Engineer: The target is glutaredoxin from Pseudodesulfovibrio: MAEVVIYGKPACPHTQKALNAYPEAEFRDVLASSQFLEESLHFSGGQRRIPVILKNGEPSIGFNGGS

The starting nanobody is: QVQLVESGGGLVQAGGSLRLSCAASGRTSGIYSVGWFRQAQGKEREFVATISWKGGSTYYTNSVKGRFTISRDDATNTVYLQMNSLKPEDTAIYYCAAPWDNPGGYYRDEDEYDYWGQGTQVTVSS

Modelled complex:
Amino acid sequence: MAEVVIYGKPACPHTQKALNAYPEAEFRDVLASSQFLEESLHFSGGQRRIPVILKNGEPSIGFNGGS
Amino acid sequence: QVQLVESGGGLVQAGGSLRLSCAASGRTSGIYSVGWFRQAQGKEREFVATISWKGGSTYYTNSVKGRFTISRDDATNTVYLQMNSLKPEDTAIYYCAAPWDNPGGYYRDEDEYDYWGQGTQVTVSS
């Protein structure tokens, strides 16, 4: 598992900011995979908020206060 | 899957009013943000208005501000666009759209919207 994993969608500006901050992160596009979509919902408590960022398995919602 | 269906379009004289509806069905749980876009013949589709998931806050493009009002009825999963003081330049196909996610701010670019209706024609005659 990559040290940083980012759930989001390409068109989300905060997803793009997160990806720029973590260029080696594994990106999981929630629109491309129903599995990634359900994983993202699990970590966000069903809120449909992105990006969800895992750092060594520890989830957080948003990047620098933006989602 | 989420399906969006617009209704309420038609022919109206300048100065008149129309109310558009956007009904959502399918897997709609947790989808609260809806935007309206319009496309005049021969032009690119442009943002009109959006209502956010957070408190129902609204944002309008400048050309419709004060004339159009977006609102939401959570009981029926329906978003409305009340269009008053209509002008010939408001003539377009109107589309409602929803992103998969609930952003903290406003999505104004069509690429940020993931589900789209088929559109409803609004024609404003002079």

Analyst: All structures and effects discussed here come from computer prediction, not measurement.

Engineer: Numbering each chain sequentially, imagine a mutant with P103Y+Y107H in the binder's CDR3. How does its affinity compare?

Analyst: Predicted affinity is far lower than for the starting design, which remains our reference. Pro103 originally grazes target Ser67, while Tyr107 rests against target Lys9. The mutant has no reliable pose, so losing proline's rigidity or tyrosine's larger ring is only a possible explanation.

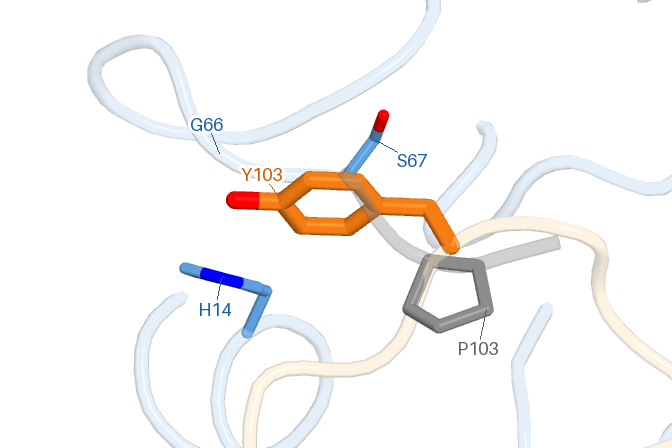
P103Y near target His14, Gly66 and Ser67, with the old side chain gray, the new one orange and target residues blue. Each close-up shows one of several predicted models, with close polar atoms joined by dashes; the text counts only contacts that most of the models share.

Engineer: Does D101G+N102R, also in CDR3, make the binder less effective?

Analyst: Yes, much less in the prediction, with no settled pose. In the reference, Asp101 forms a salt bridge with target Lys9 and touches target Ile50, while Asn102 hydrogen-bonds to the backbone of target Gln47 and Arg48. Glycine removes the acid, and arginine may repel Arg48.

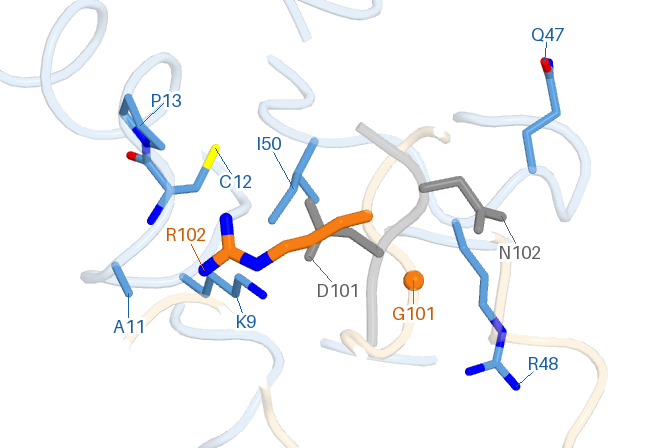
D101G+N102R overlaid on the reference pose, near target Lys9, Gln47, Arg48 and Ile50.

Engineer: How does I31V+D111V, spanning CDR1 and CDR3, affect recognition?

Analyst: Predicted recognition improves, and this becomes the reference. Where binder Ile31 leaned against target Arg48, the smaller valine makes a backbone hydrogen bond to it. Binder Tyr32 gains contact with that arginine, and Asn102 adds a hydrogen bond to it. Position 111 only brushes target Ala11 either way. Arg48 may be better cradled, but neither substitution can be credited alone.

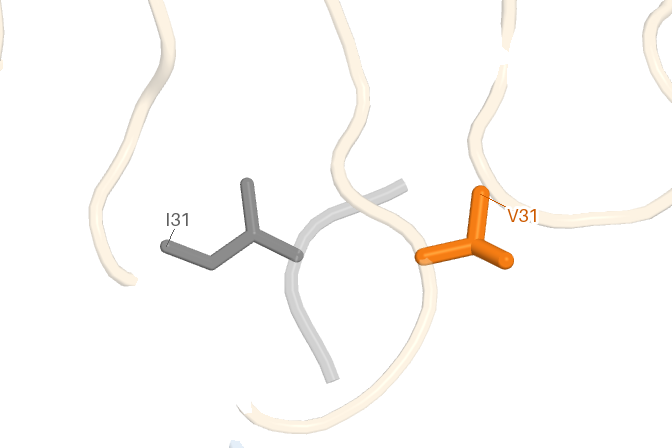
I31V, with the old binder overlaid on the new pose and no target residue close enough to draw.

Engineer: Suppose the new reference gets G30N in CDR1 and G104V in CDR3. What happens to affinity?

Analyst: Computed affinity falls sharply. Asn30 contacts target Arg48 more than glycine did, and Val104 keeps the backbone hydrogen bond with target Ser67. However, binder Ser29 and Val31 lose their hydrogen bonds to Arg48, and binder Trp100 leaves target Leu41. Replacing these flexible glycines may shift the loops.

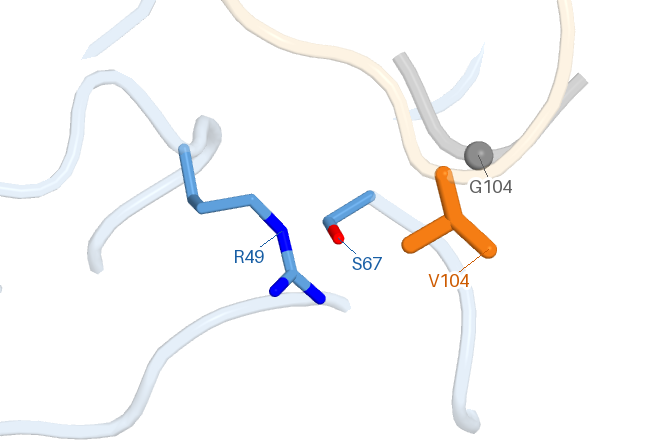
G104V beside target Arg49 and Ser67.

Engineer: Is the binder less effective with D101I+P103M in CDR3?

Analyst: Yes, it is predicted to be far weaker and finds no dependable placement. Isoleucine might suit target Ile50, but it cannot replace Asp101's salt bridge to target Lys9. Methionine may also loosen the loop where Pro103 skims target Ser67.

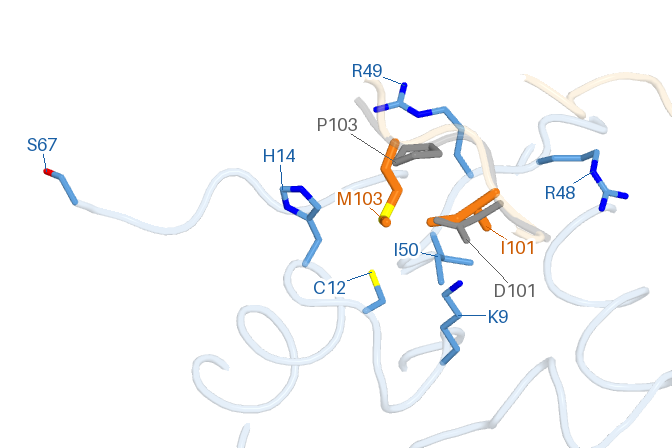
D101I+P103M near target Lys9, Ile50 and Ser67.

Engineer: Help me understand what W100L+N102H+D114P, all in CDR3, does to recognition.

Analyst: Modelled recognition suffers badly, and the pose is uncertain. The reference's Trp100 lies against target Val30, Leu31, Leu37, Leu41, Arg48 and Ile50, a largely hydrophobic patch that leucine probably cannot fill. Histidine may disturb Asn102's bonds to Arg48, and proline removes Asp114's salt bridge to target Lys9.

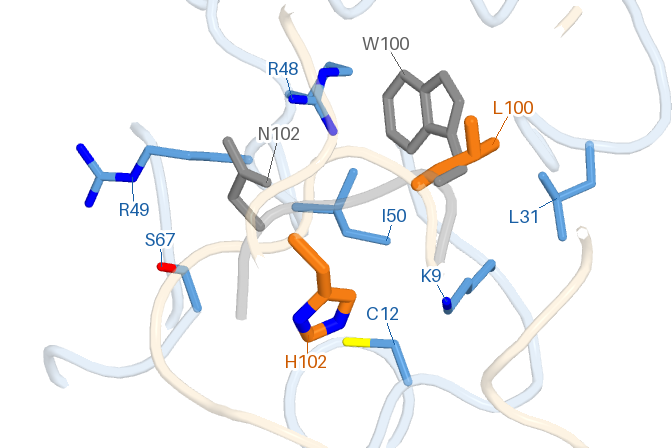
W100L and N102H overlaid on the reference pose, near target Leu31, Arg48 and Ile50.

Engineer: How would a mutant with P99S+E112D+D114K in CDR3 compare in affinity?

Analyst: It is expected to bind much more weakly, with no convincing pose. All three original residues meet target Lys9: Pro99 marginally, Glu112 through a backbone hydrogen bond and Asp114 through its salt bridge. Putting lysine at 114 plausibly turns attraction into repulsion, though the other substitutions may contribute.

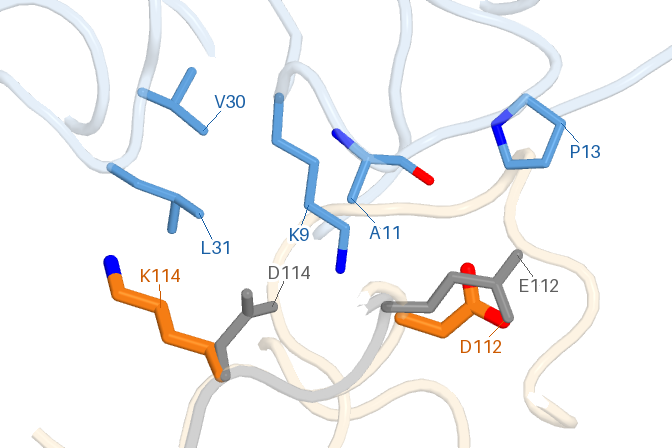
E112D and D114K overlaid on the reference pose, near target Lys9, Pro13 and Leu31.

Engineer: Does pairing CDR1 and CDR3 substitutions in Y32L+N102D weaken the binder?

Analyst: Yes, greatly, according to the prediction. Tyr32 lay against target Arg48, but leucine makes no lasting contact. Asp102 keeps only the backbone-to-backbone bond to Arg48, with no salt bridge despite its charge. Binder Ser29 and Val31 lose their bonds to Arg48, binder Arg27 brings a like charge close to it, and Trp100 loses target Leu41. The arrangement around Arg48 seems to loosen.

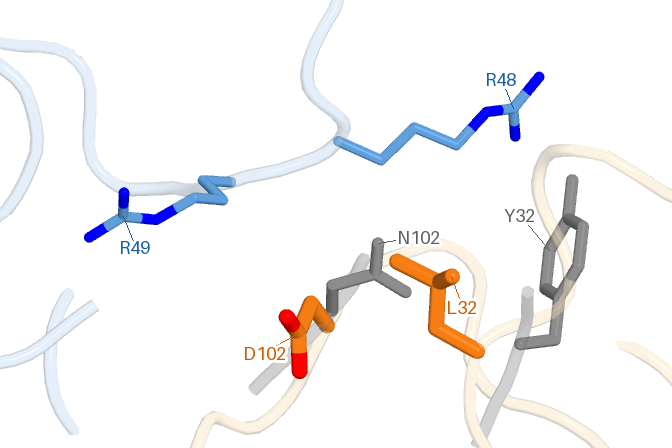
Y32L+N102D near target Arg48 and Arg49.

Engineer: What is the effect of Y32L+Y107G on recognition?

Analyst: Predicted recognition is far poorer, and no clear pose emerges. The binder gives up Tyr32 against target Arg48 and Tyr107 against target Lys9. Aromatic rings pair well with long, positively charged side chains, and these replacements probably cannot supply that support.

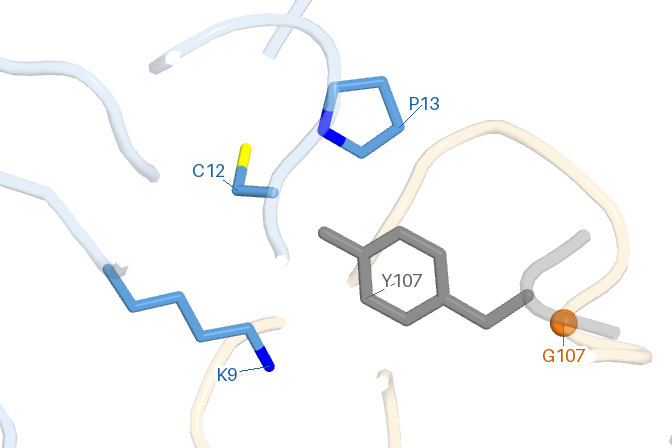
Y107G near target Lys9, Cys12 and Pro13.

Engineer: Picture the reference with V31L+N102D+Y107D. Where does affinity land?

Analyst: Far lower in the prediction, without a trustworthy pose. Binder Val31 and Asn102 both hydrogen-bonded to target Arg48, and Tyr107 lay along target Lys9. The new acids look complementary to those positive residues, but charge may not make up for a lost ring or a bulkier residue in CDR1.

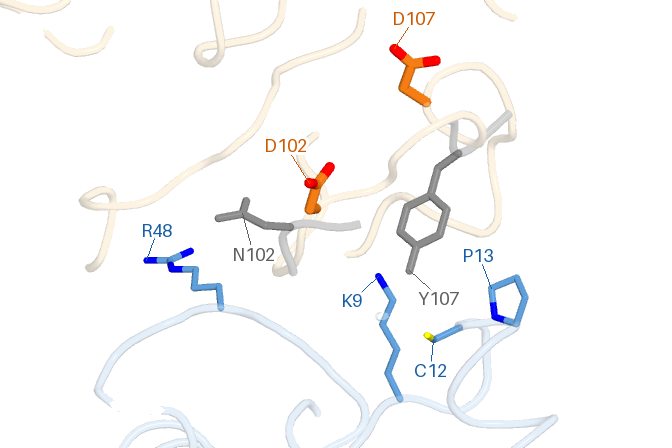
N102D and Y107D near target Lys9, Pro13 and Arg48.

Engineer: Does W100F+D114W in CDR3 reduce the binder's effectiveness?

Analyst: Yes, predicted binding drops steeply and the placement is unresolved. Phenylalanine stays aromatic but would cover less of the target's hydrophobic patch than Trp100. Tryptophan at 114 could in principle keep Asp114's contact with target Leu31, but not its salt bridge to target Lys9.

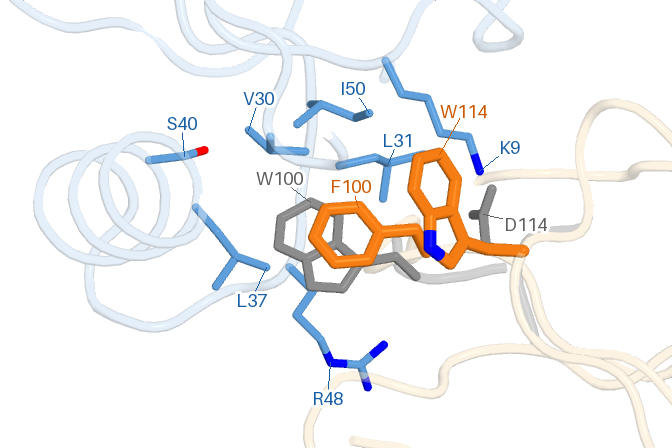
W100F+D114W overlaid on the reference pose, near target Lys9, Val30, Leu31, Leu37 and Ile50.

Engineer: How does recognition respond to D101G+N102D+E112F in CDR3?

Analyst: It is predicted to suffer heavily, with no firm pose. Asp101's salt bridge and Glu112's backbone bond both engaged target Lys9, and both acids are gone. An acid at 102, the position that engages target Arg48, evidently does not compensate.

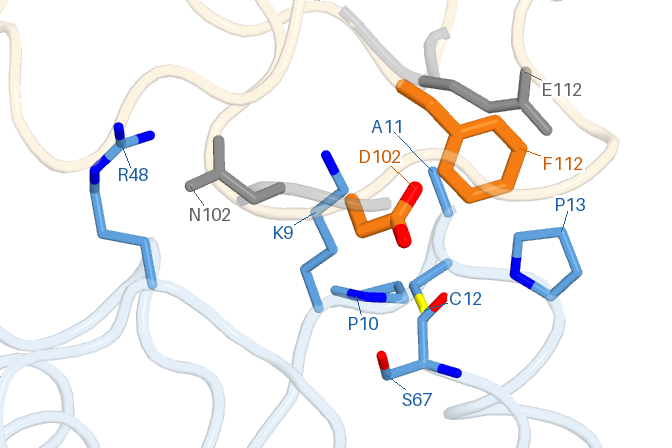
N102D and E112F overlaid on the reference pose, near target Lys9, Pro13 and Arg48.

Engineer: Imagine G104S+Y107S+D114L in the same loop. How does affinity compare?

Analyst: Modelled affinity is much lower, and the binder cannot be placed reliably. Gly104 bonded to target Ser67 through its backbone, which serine could also do. The likelier cost lies at target Lys9, which loses both Tyr107's ring and Asp114's charge.

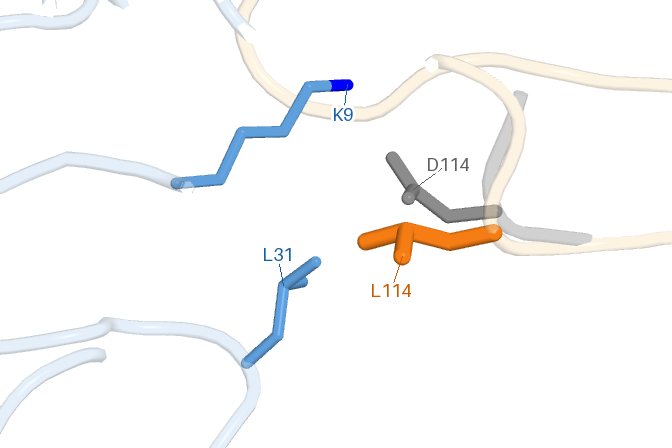
D114L overlaid on the reference pose, beside target Lys9 and Leu31.

Engineer: Is binding less effective with S29Q in CDR1 and V111L+D114W in CDR3?

Analyst: Yes, far less in the prediction, again without a credible pose. Ser29 made a backbone bond to target Arg48, and Val111 hardly reached target Ala11. Removing Asp114's salt bridge to target Lys9 is a suspect, though no mutant isolates it.

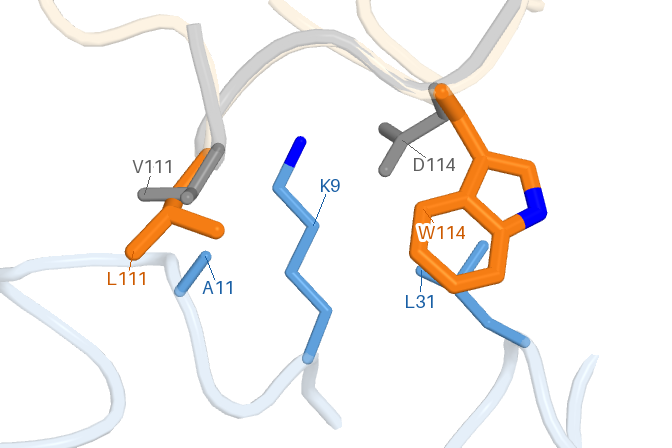
V111L and D114W overlaid on the reference pose, near target Lys9, Ala11 and Leu31.

Engineer: What does V31I+D101E+Y107W do to recognition?

Analyst: Computed recognition worsens greatly, and the pose is undefined. Position 31, whose backbone bonded to target Arg48, regains its starting isoleucine. Glu101 and Trp107 keep the charge and aromatic character that faced target Lys9, but both are larger. The contacts don't reveal the cause, though a tight fit around Lys9 is plausible.

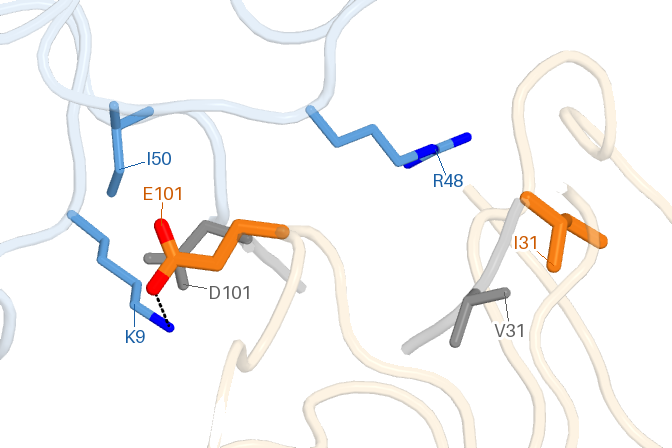
V31I and D101E near target Lys9, Arg48 and Ile50.

Engineer: Suppose a mutant differs by N102D+G104S+V111D in CDR3. How does its affinity compare?

Analyst: Predicted affinity is higher, so it becomes the reference. Asp102 keeps the backbone bond and close contact with target Arg48 and now forms a salt bridge to it. Ser104 retains the backbone bond with target Ser67 and adds another hydrogen bond to that residue's backbone. The restored Asp111 still only grazes target Ala11, while binder Glu112 gains contact with target Pro13.

In CDR1, Ser29, Val31 and Tyr32 let go of Arg48, and Arg27 moves against it despite their like charges. The new CDR3 bonds may outweigh that. N102D and G104S each appeared in much poorer mutants, so the accompanying substitutions seem to matter.

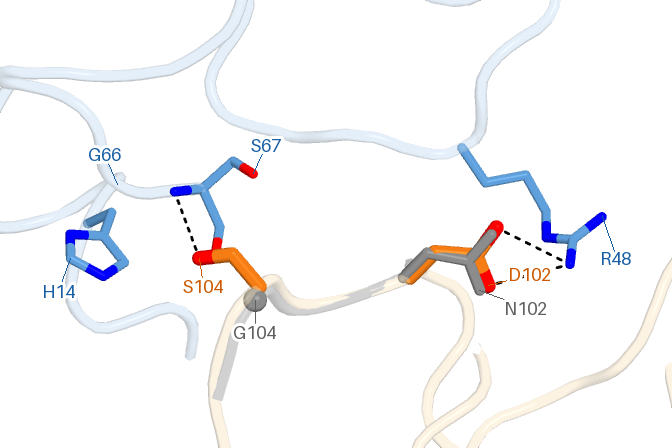
N102D and G104S near target His14, Arg48, Gly66 and Ser67.

Engineer: Which design is best overall?

Analyst: That one, carrying I31V+N102D+G104S relative to the start. It has a confidently modelled interface and is predicted to bind better than the starting nanobody: QVQLVESGGGLVQAGGSLRLSCAASGRTSGVYSVGWFRQAQGKEREFVATISWKGGSTYYTNSVKGRFTISRDDATNTVYLQMNSLKPEDTAIYYCAAPWDDPSGYYRDEDEYDYWGQGTQVTVSS

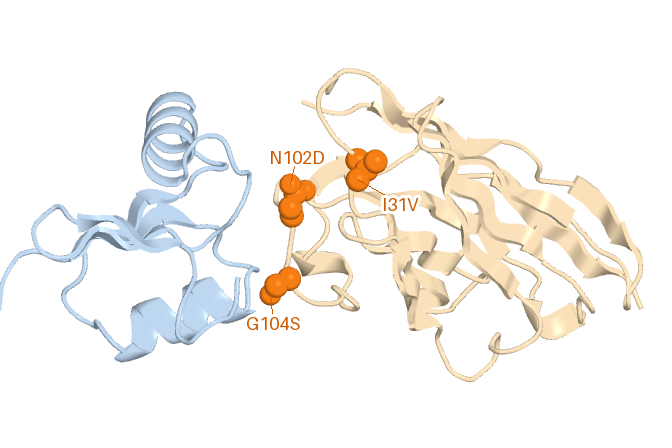
The final complex, with the target pale blue, the binder pale orange and side chains differing from the start as orange spheres.

Engineer: So what does this target want from a binder?

Analyst: The predictions favor an interface carried by CDR3. Tryptophan at 100 covers target Val30, Leu31, Leu37 and Ile50. Aspartates at 101 and 114 pair with target Lys9, supported by tyrosine at 107 and the backbone of Glu112. Position 102 suits asparagine or, in the right surroundings, aspartate against target Arg48. Position 104 suits a small residue, glycine or serine, bonding to target Ser67.

The predictions disfavor shrinking Trp100, removing or reversing the negative charges near Lys9, and replacing Tyr32, Pro103 or Tyr107. Even conservative enlargements around Lys9 look risky. Every mutant combines substitutions, so these preferences for individual positions remain inferences.